User: What is the target, and where does this 63-residue minibinder sit on it?

Target sequence: MSFGWGLALFCYLSLWDLARTSNVLYLEKPNSTTRPGFPRPMNTNDPGVRRAARFGVYRYNNSSNDIFLFKESCITKAMVQVVRGLKYMLNVEIGRTVCDKRGHSNLDSCDFQKKKKLQQMFRCYFEVWTVPWLQRVQVLLALCH

Starting binder: QNFDMTEPEGFLSRLALTQSQKGIDGVREVLHNPKYREDVEKVYRNGSEPQKKALRQLEREAQ

Predicted starting complex, target first:
Amino acid sequence: MSFGWGLALFCYLSLWDLARTSNVLYLEKPNSTTRPGFPRPMNTNDPGVRRAARFGVYRYNNSSNDIFLFKESCITKAMVQVVRGLKYMLNVEIGRTVCDKRGHSNLDSCDFQKKKKLQQMFRCYFEVWTVPWLQRVQVLLALCH
Amino acid sequence: QNFDMTEPEGFLSRLALTQSQKGIDGVREVLHNPKYREDVEKVYRNGSEPQKKALRQLEREAQ
């Protein structure tokens, strides 16, 4: 049974669950905004979620000893918290690509390994903090197994 | 542990979330809504220079 098939189904179901979330908070006047917001679910297709996941992947690749780069294959859960910027809390599955770690920097063009003996997947938890007015992104936590 | 934010930080953080979910059209809706006028003014009055610069850039993009 292929690894990618099962992962695609999980991503699909996660998106369905998150589609029901309300976004009314960002439309409210922030009279009481001196405290951090409570963590809330996010659509895993959200562009900010996808960018945050990619930064987690950059962090993983930077510390990895693998010959090949890894890339996010599925974001299975996403939470966000307003905390002097945005803190993303993500469950992400990553897979080995065909791109050599030493010779490539554009993950968007990297296909996943197709030969079964070269395939590898990890389940990761990323915490990624963005501060938009400082143009800063910081990976606070990257745990993969 | 204290994650309290100044009011400019809170507004800019929520605006960033709006931009992530709704793009520049969502930011435009907020910045052109009189409901948020005081929040915008507080950034210019009380915000740091990077915070004011960030808001000016969003206003230009949202026109």

Expert: The target is egg-white cystatin, from a family of cysteine protease inhibitors. Its site combines the strands and loop from Val80 to Leu86, a stretch running from Thr34 to Gly48, and a helical patch of Pro132, Trp133 and Leu134. The binder meets it mainly with its N-terminal loop and helices 1 and 4.

All structures and binding outcomes here come from computation, not measurement. Each mutant is built from and compared with the reference, the best design so far.

User: What does L12I+Y36K do?

Expert: Predicted affinity is far lower. In the reference, the binder's Leu12 in helix 1 rests against target Trp133, while its Tyr36 in helix 3 grazes target Tyr26. The mutant has no reliable pose. Isoleucine's branching near the backbone may suit the helix poorly, but the two swaps cannot be separated.

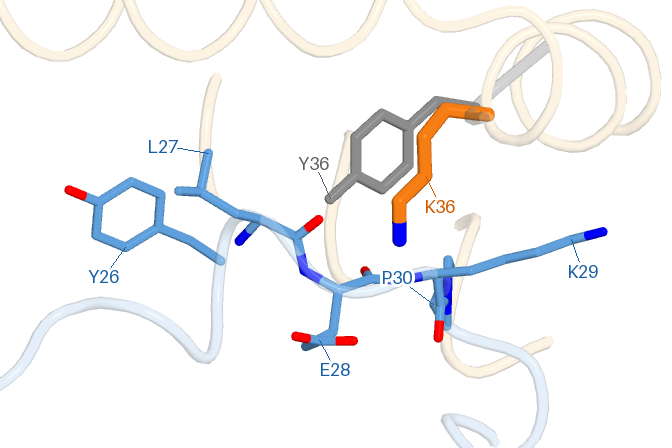
Y36K laid onto the reference pose, with the old side chain gray, the new one orange and target residues Tyr26 to Pro30 blue. In every panel, a dashed line is a polar contact in that particular model; the description keeps to bonds found in a majority of the models.

User: And L12W+Y36K?

Expert: This also scores far below the reference, with no trustworthy placement. Tryptophan could crowd target Trp133 where leucine fits. However, both mutants share Y36K, so trading that aromatic ring for a positive charge near target Tyr26 could account for both results.

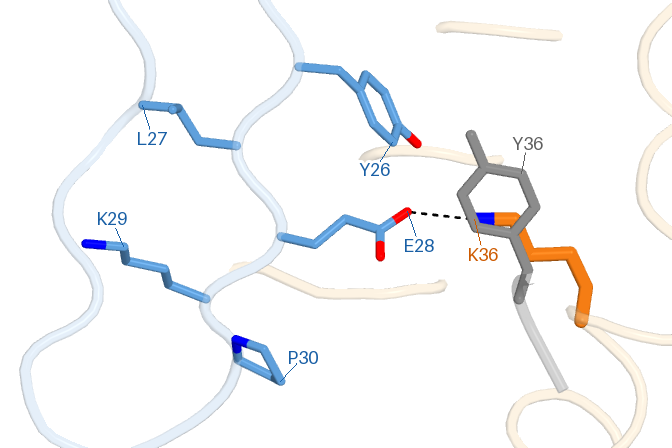
Y36K beside target residues Tyr26 to Pro30.

User: What about M5E, in the N-terminal loop?

Expert: It is predicted to impair binding. The binder's Met5 lies against target Val82, Val83 and Arg84 and shares a backbone hydrogen bond with Thr34. In a shifted pose, glutamate instead meets target Pro30 and bonds to the Gly37 backbone, and binder Asp4 loses its backbone hydrogen bond to target Arg84. A carboxylate probably suits the valine surface less well than methionine's oily chain.

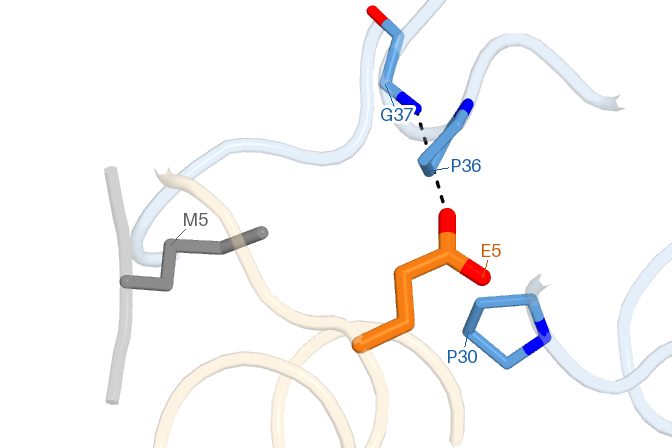
M5E near target Pro30, Pro36 and Gly37, with the old binder laid onto the new pose.

User: How does T18I+Q19E fare?

Expert: It is predicted to be neutral, so the reference stays. Neither helix 1 position holds a lasting target contact before or after, which may explain why the added hydrophobicity and charge matter little, although the pose moves.

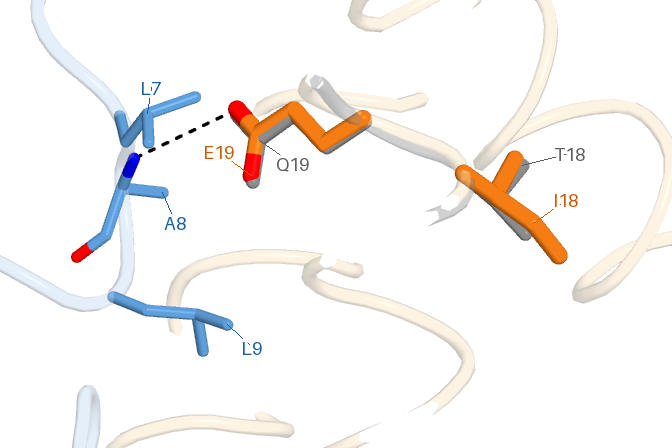
T18I+Q19E with target Leu7, Ala8 and Leu9, the old binder laid onto the new pose.

User: What happens with F3H+L12H?

Expert: Predicted affinity is much lower. The binder's loop residue Phe3 normally covers target Val83, and its Leu12 touches target Trp133. With two histidines, no dependable pose emerges. Making both hydrophobic contacts more polar is a plausible cause, though either swap could dominate.

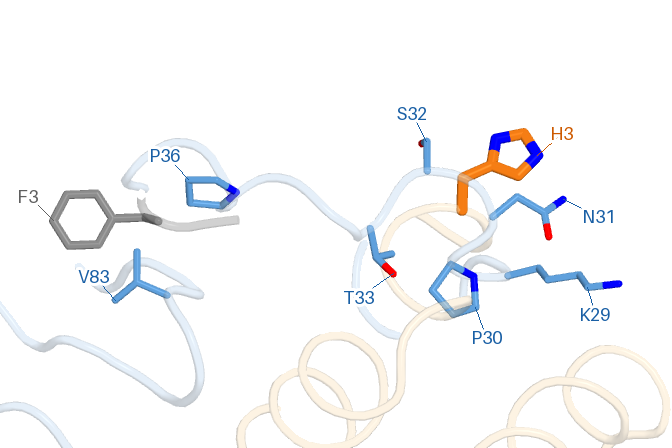
F3H laid onto the reference pose, near target Pro30, Pro36 and Val83.

User: And E9K+E38D?

Expert: The pair is predicted to be strongly deleterious. Binder Glu9 in helix 1 forms a salt bridge with target Arg84 and leans on Trp133, while binder Glu38 in helix 3 pairs with target Lys29. Lysine might repel Arg84, and the shorter aspartate might not reach Lys29, but the mutant's placement is too uncertain to tell.

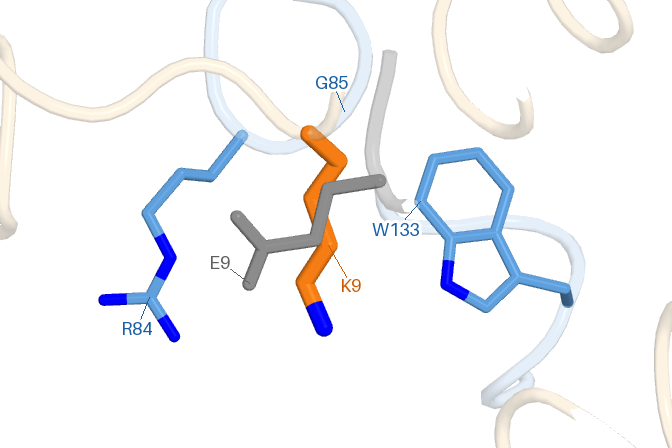
E9K beside target Arg84, Gly85 and Trp133.

User: What does M5Q+A54G give?

Expert: It scores far below the reference and yields no convincing complex. Glutamine puts a polar amide where binder Met5 meets target Val82 and Val83. Glycine removes the methyl group that binder Ala54 sets against target Trp133, and may loosen helix 4. Either could contribute.

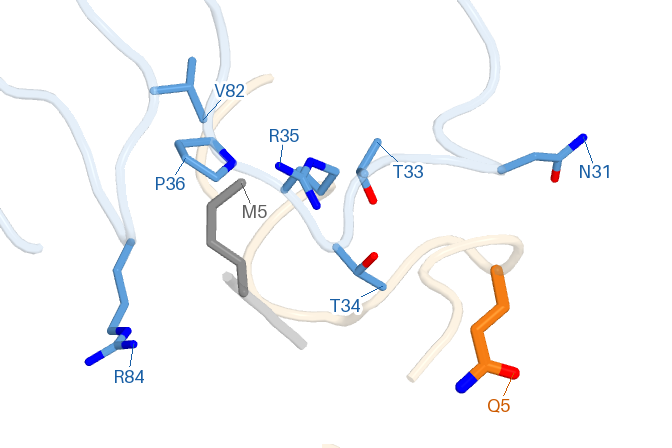
M5Q laid onto the reference pose, near target Thr34, Pro36, Val82 and Arg84.

User: How about K35E+D39M, in helix 3?

Expert: This is predicted to impair binding severely. Binder Lys35 has no regular partner, and Asp39 only brushes target Lys29. Both replacements settle against target Pro30 and the pose changes. The binder's Phe3 gains target Val82 and Arg84, and its Met5 trades target Val83 for Pro36, but the loop's backbone hydrogen bonds to target Thr34 and Arg84 disappear. The new packing may not make up for those bonds.

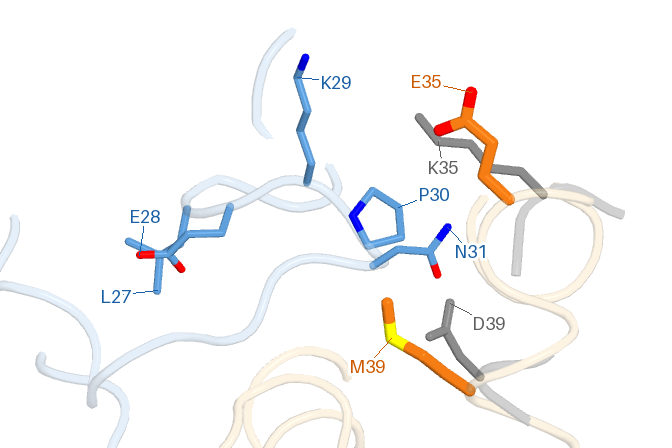
K35E+D39M beside target residues Leu27 to Asn31.

User: And K35I+Y36Q, in the same helix?

Expert: Predicted affinity is again far lower, and the mutant cannot be placed reliably. The original residues offer little beyond binder Tyr36 skimming target Tyr26, so the contacts do not explain a loss this large.

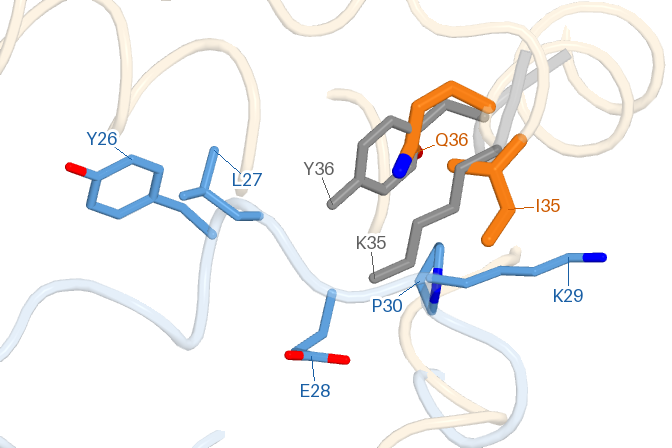
K35I+Y36Q laid onto the reference pose, beside target residues Tyr26 to Pro30.

User: What does R14E+H32R do?

Expert: It is predicted to improve binding and becomes the reference. Binder Arg14 in helix 1 lies against target Val82, whereas Glu14 forms a salt bridge with target Arg40. Binder position 32, in helix 2, has no stable contact either way. As the pose adjusts, binder Glu7 gains packing and a hydrogen bond with target Ser32. Placing an opposite charge by Arg40 is a reasonable explanation, but neither swap is tested alone.

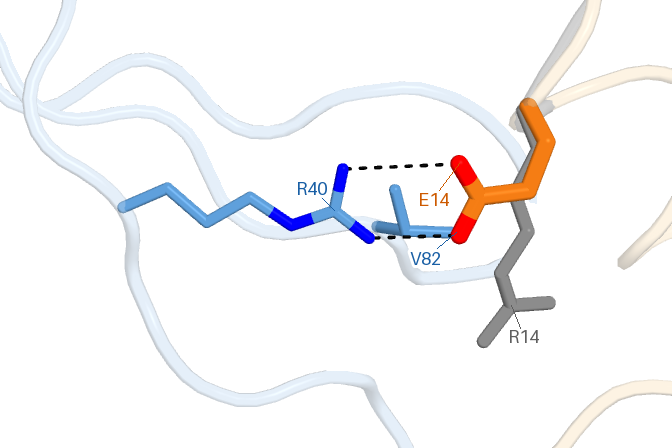
R14E near target Arg40 and Val82, with the old binder laid onto the new pose.

User: What about P8E+Q51M?

Expert: Predicted affinity is higher, and both swaps carry forward. Binder Pro8 in helix 1 just reaches target Asn31, while Glu8 has no consistent partner. In helix 4, Met51 takes over Gln51's contact with target Trp133. The pose shifts, adding a hydrogen bond from binder Ser13 to the target Val83 backbone and bringing binder Pro50 onto Trp133. Methionine may suit the indole ring better, and removing proline may steady helix 1; their shares are unknown.

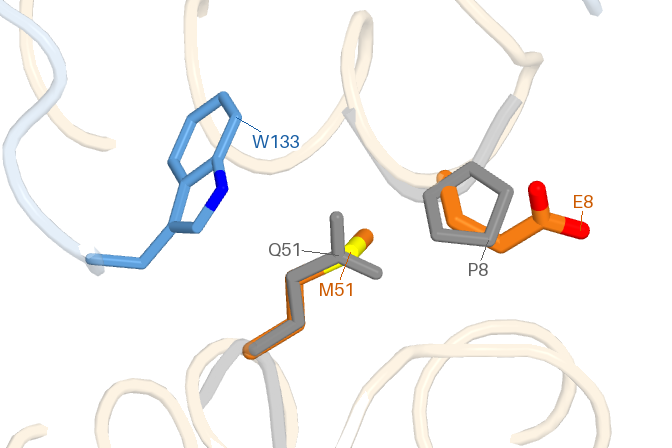
P8E+Q51M with target Trp133, the old binder laid onto the new pose.

User: How does S20T, in helix 1, compare?

Expert: It scores level with the reference and is not kept. Binder Ser20 hydrogen-bonds to target Asp46 and the Gly48 backbone, whereas threonine simply rests against Asp46. In the altered pose, binder Asn2 gains a backbone hydrogen bond to target Arg84, perhaps offsetting the loss.

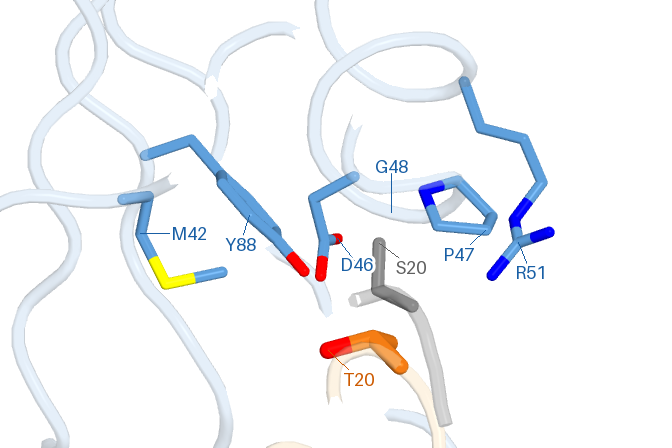
S20T among target residues including Met42, Asp46, Pro47 and Gly48.

User: And E7F+S13Y?

Expert: These helix 1 swaps are predicted to be highly deleterious, leaving no credible pose. Binder Glu7 touches target Ser32, and binder Ser13 nestles against target Gly85, hydrogen-bonding to the backbones of Val83 and Gly85. So close an approach probably leaves no room for tyrosine, although E7F may also contribute.

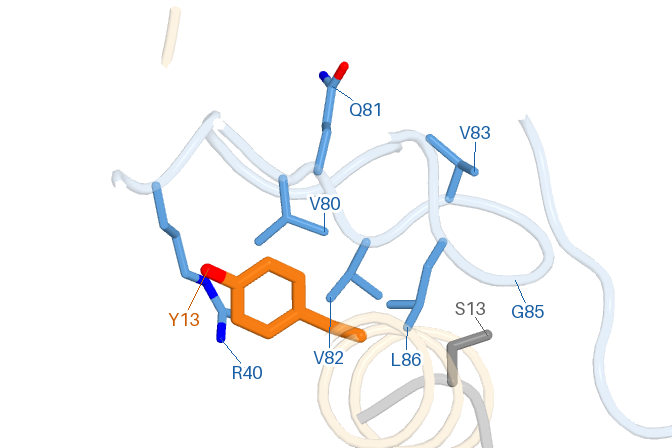
S13Y laid onto the reference pose, near target Val82, Val83, Gly85 and Leu86.

User: What does L12F do by itself?

Expert: Predicted affinity is about unchanged, so leucine stays. Phenylalanine also lies against target Trp133, while the shifted binder loses the bond from its Ser13 to target Val83 and the contact from its Pro50 to Trp133. Position 12 therefore seems able to hold an aromatic ring, without gaining from it.

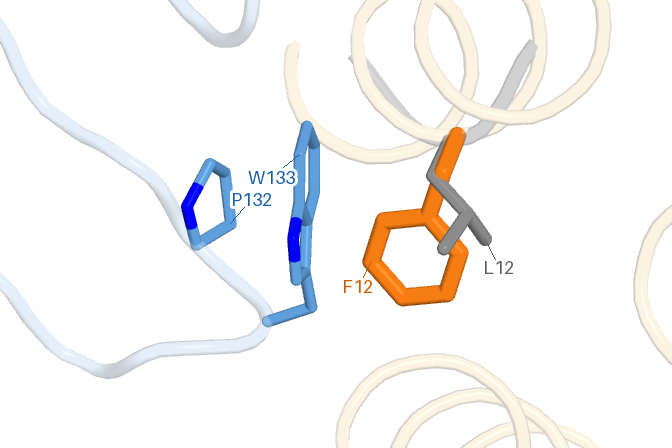
L12F near target Pro132 and Trp133, with the old binder laid onto the new pose.

User: What about E14R+M51L?

Expert: The pair is predicted to be neutral and is set aside. Restoring binder Arg14 removes the salt bridge to target Arg40 but keeps contact with Val82. Binder Leu51 meets target Trp133 as methionine does, and a change in pose brings binder Ala16 onto target Leu86. The salt bridge thus appears dispensable here, or else the other changes compensate.

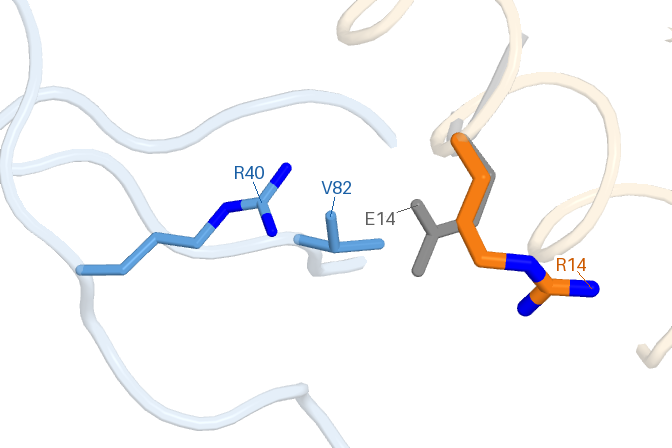
E14R beside target Arg40 and Val82.

User: How does F3V+L17I fare?

Expert: It scores about the same, and the reference stands. Binder Phe3 here reaches target Val83, Lys87 and Trp129, while valine merely skims Pro36. In helix 1, Ile17 preserves Leu17's contacts with target Met42, Val80 and Leu86. With the pose moving, binder Ser13 exchanges its bond to target Val83 for packing against Val82. The Phe3 ring seems expendable in this setting.

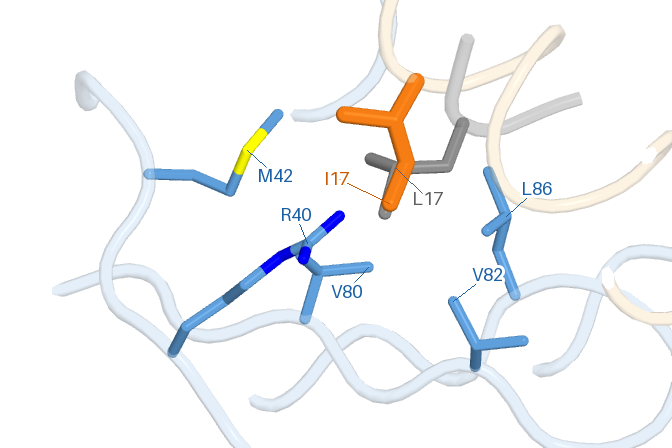
L17I among target Arg40, Met42, Val80, Val82 and Leu86.

User: And A16F, in helix 1?

Expert: It is predicted to be beneficial and joins the reference. Binder Ala16 touches target Pro132, whereas phenylalanine spans both Pro132 and Trp133. The larger ring probably buries more of this nonpolar patch, enough to outweigh the salt bridge between binder Glu9 and target Arg84, which is lost as the pose adjusts.

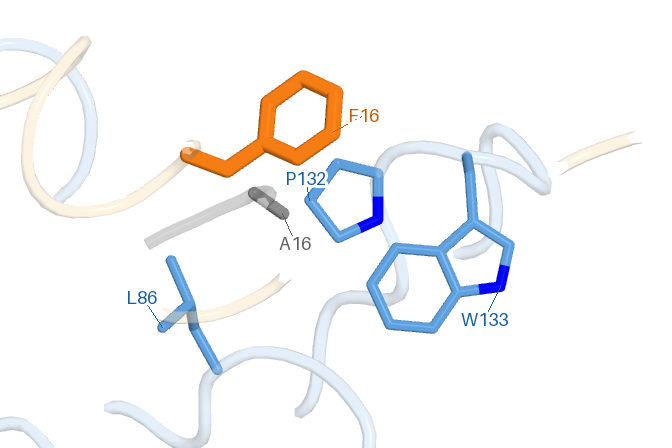
A16F beside target Leu86, Pro132 and Trp133.

User: What does D4T do?

Expert: Predicted affinity is essentially the same, so the swap is not adopted. Despite a change in pose, threonine keeps this loop position's backbone hydrogen bond to target Arg84. A bond made through the main chain plausibly depends little on the side chain.

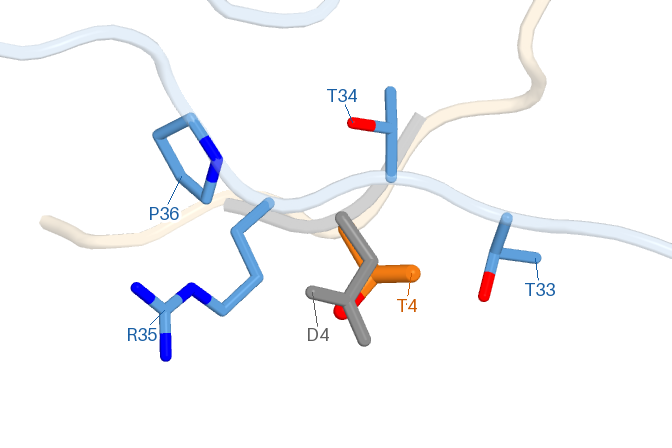
D4T beside target residues Thr33 to Pro36.

User: And F3T+S20H?

Expert: This mutant scores below the reference and is dropped. In a shifted pose, binder Thr3 retains Phe3's contact with target Val83 and adds Pro36. Binder His20 presses against target Gly48 but lacks serine's hydrogen bonds to Asp46 and Gly48. Since S20T loses those bonds without a predicted penalty, histidine's bulk or the polar residue at position 3 may matter more.

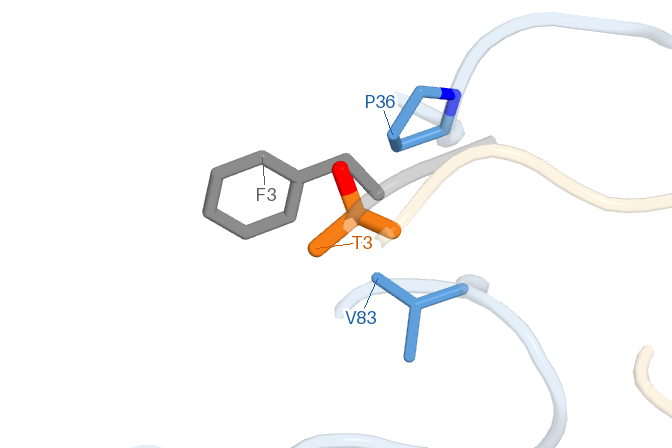
F3T near target Pro36 and Val83, with the old binder laid onto the new pose.

User: Which design is best overall?

Expert: The one carrying P8E+R14E+A16F+H32R+Q51M. Its predicted affinity is far higher than the starting binder's, and its interface is modelled with confidence.

Final binder: QNFDMTEEEGFLSELFLTQSQKGIDGVREVLRNPKYREDVEKVYRNGSEPMKKALRQLEREAQ

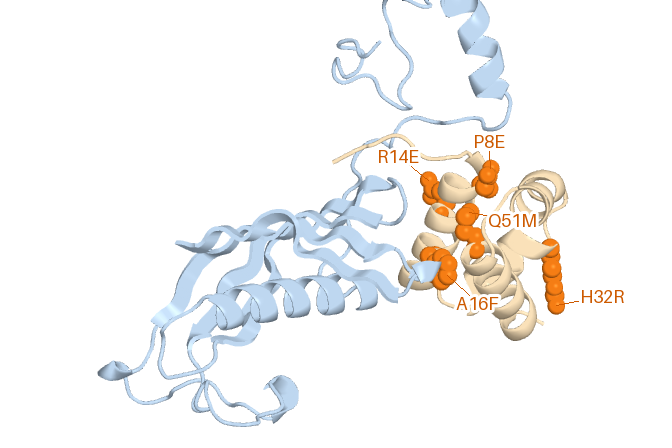
The whole final complex, with the target pale blue, the binder pale orange and side chains that differ from the start as orange spheres.

User: What does this target want from a binder?

Expert: The predictions favor nonpolar coverage of target Pro132, Trp133 and Leu134, supplied by the binder's Leu12, Phe16, Pro50, Met51 and Ala54. Phe16 has the clearest support, as the only gain from a single swap. Binder position 17 suits an aliphatic side chain against target Met42, Val80 and Leu86.

Around target Val82 to Gly85, they favor hydrophobic methionine at binder position 5 and a small hydrogen-bonding serine at 13, with the binder's loop backbone bonded to target Thr34 and Arg84. Serine or threonine fits binder position 20, beside target Asp46. Glutamate at binder position 14 complements target Arg40, though individual salt bridges appear replaceable.

They disfavor glutamate at binder position 5. With less certainty, because the swaps come in pairs, they also argue against polar replacements at 3, 5 and 12, lysine at 9, bulky rings at 13 and 20, and glycine at 54. Helix 3 deserves caution too: it makes little contact with the target, yet every mutant that alters it has far lower predicted affinity.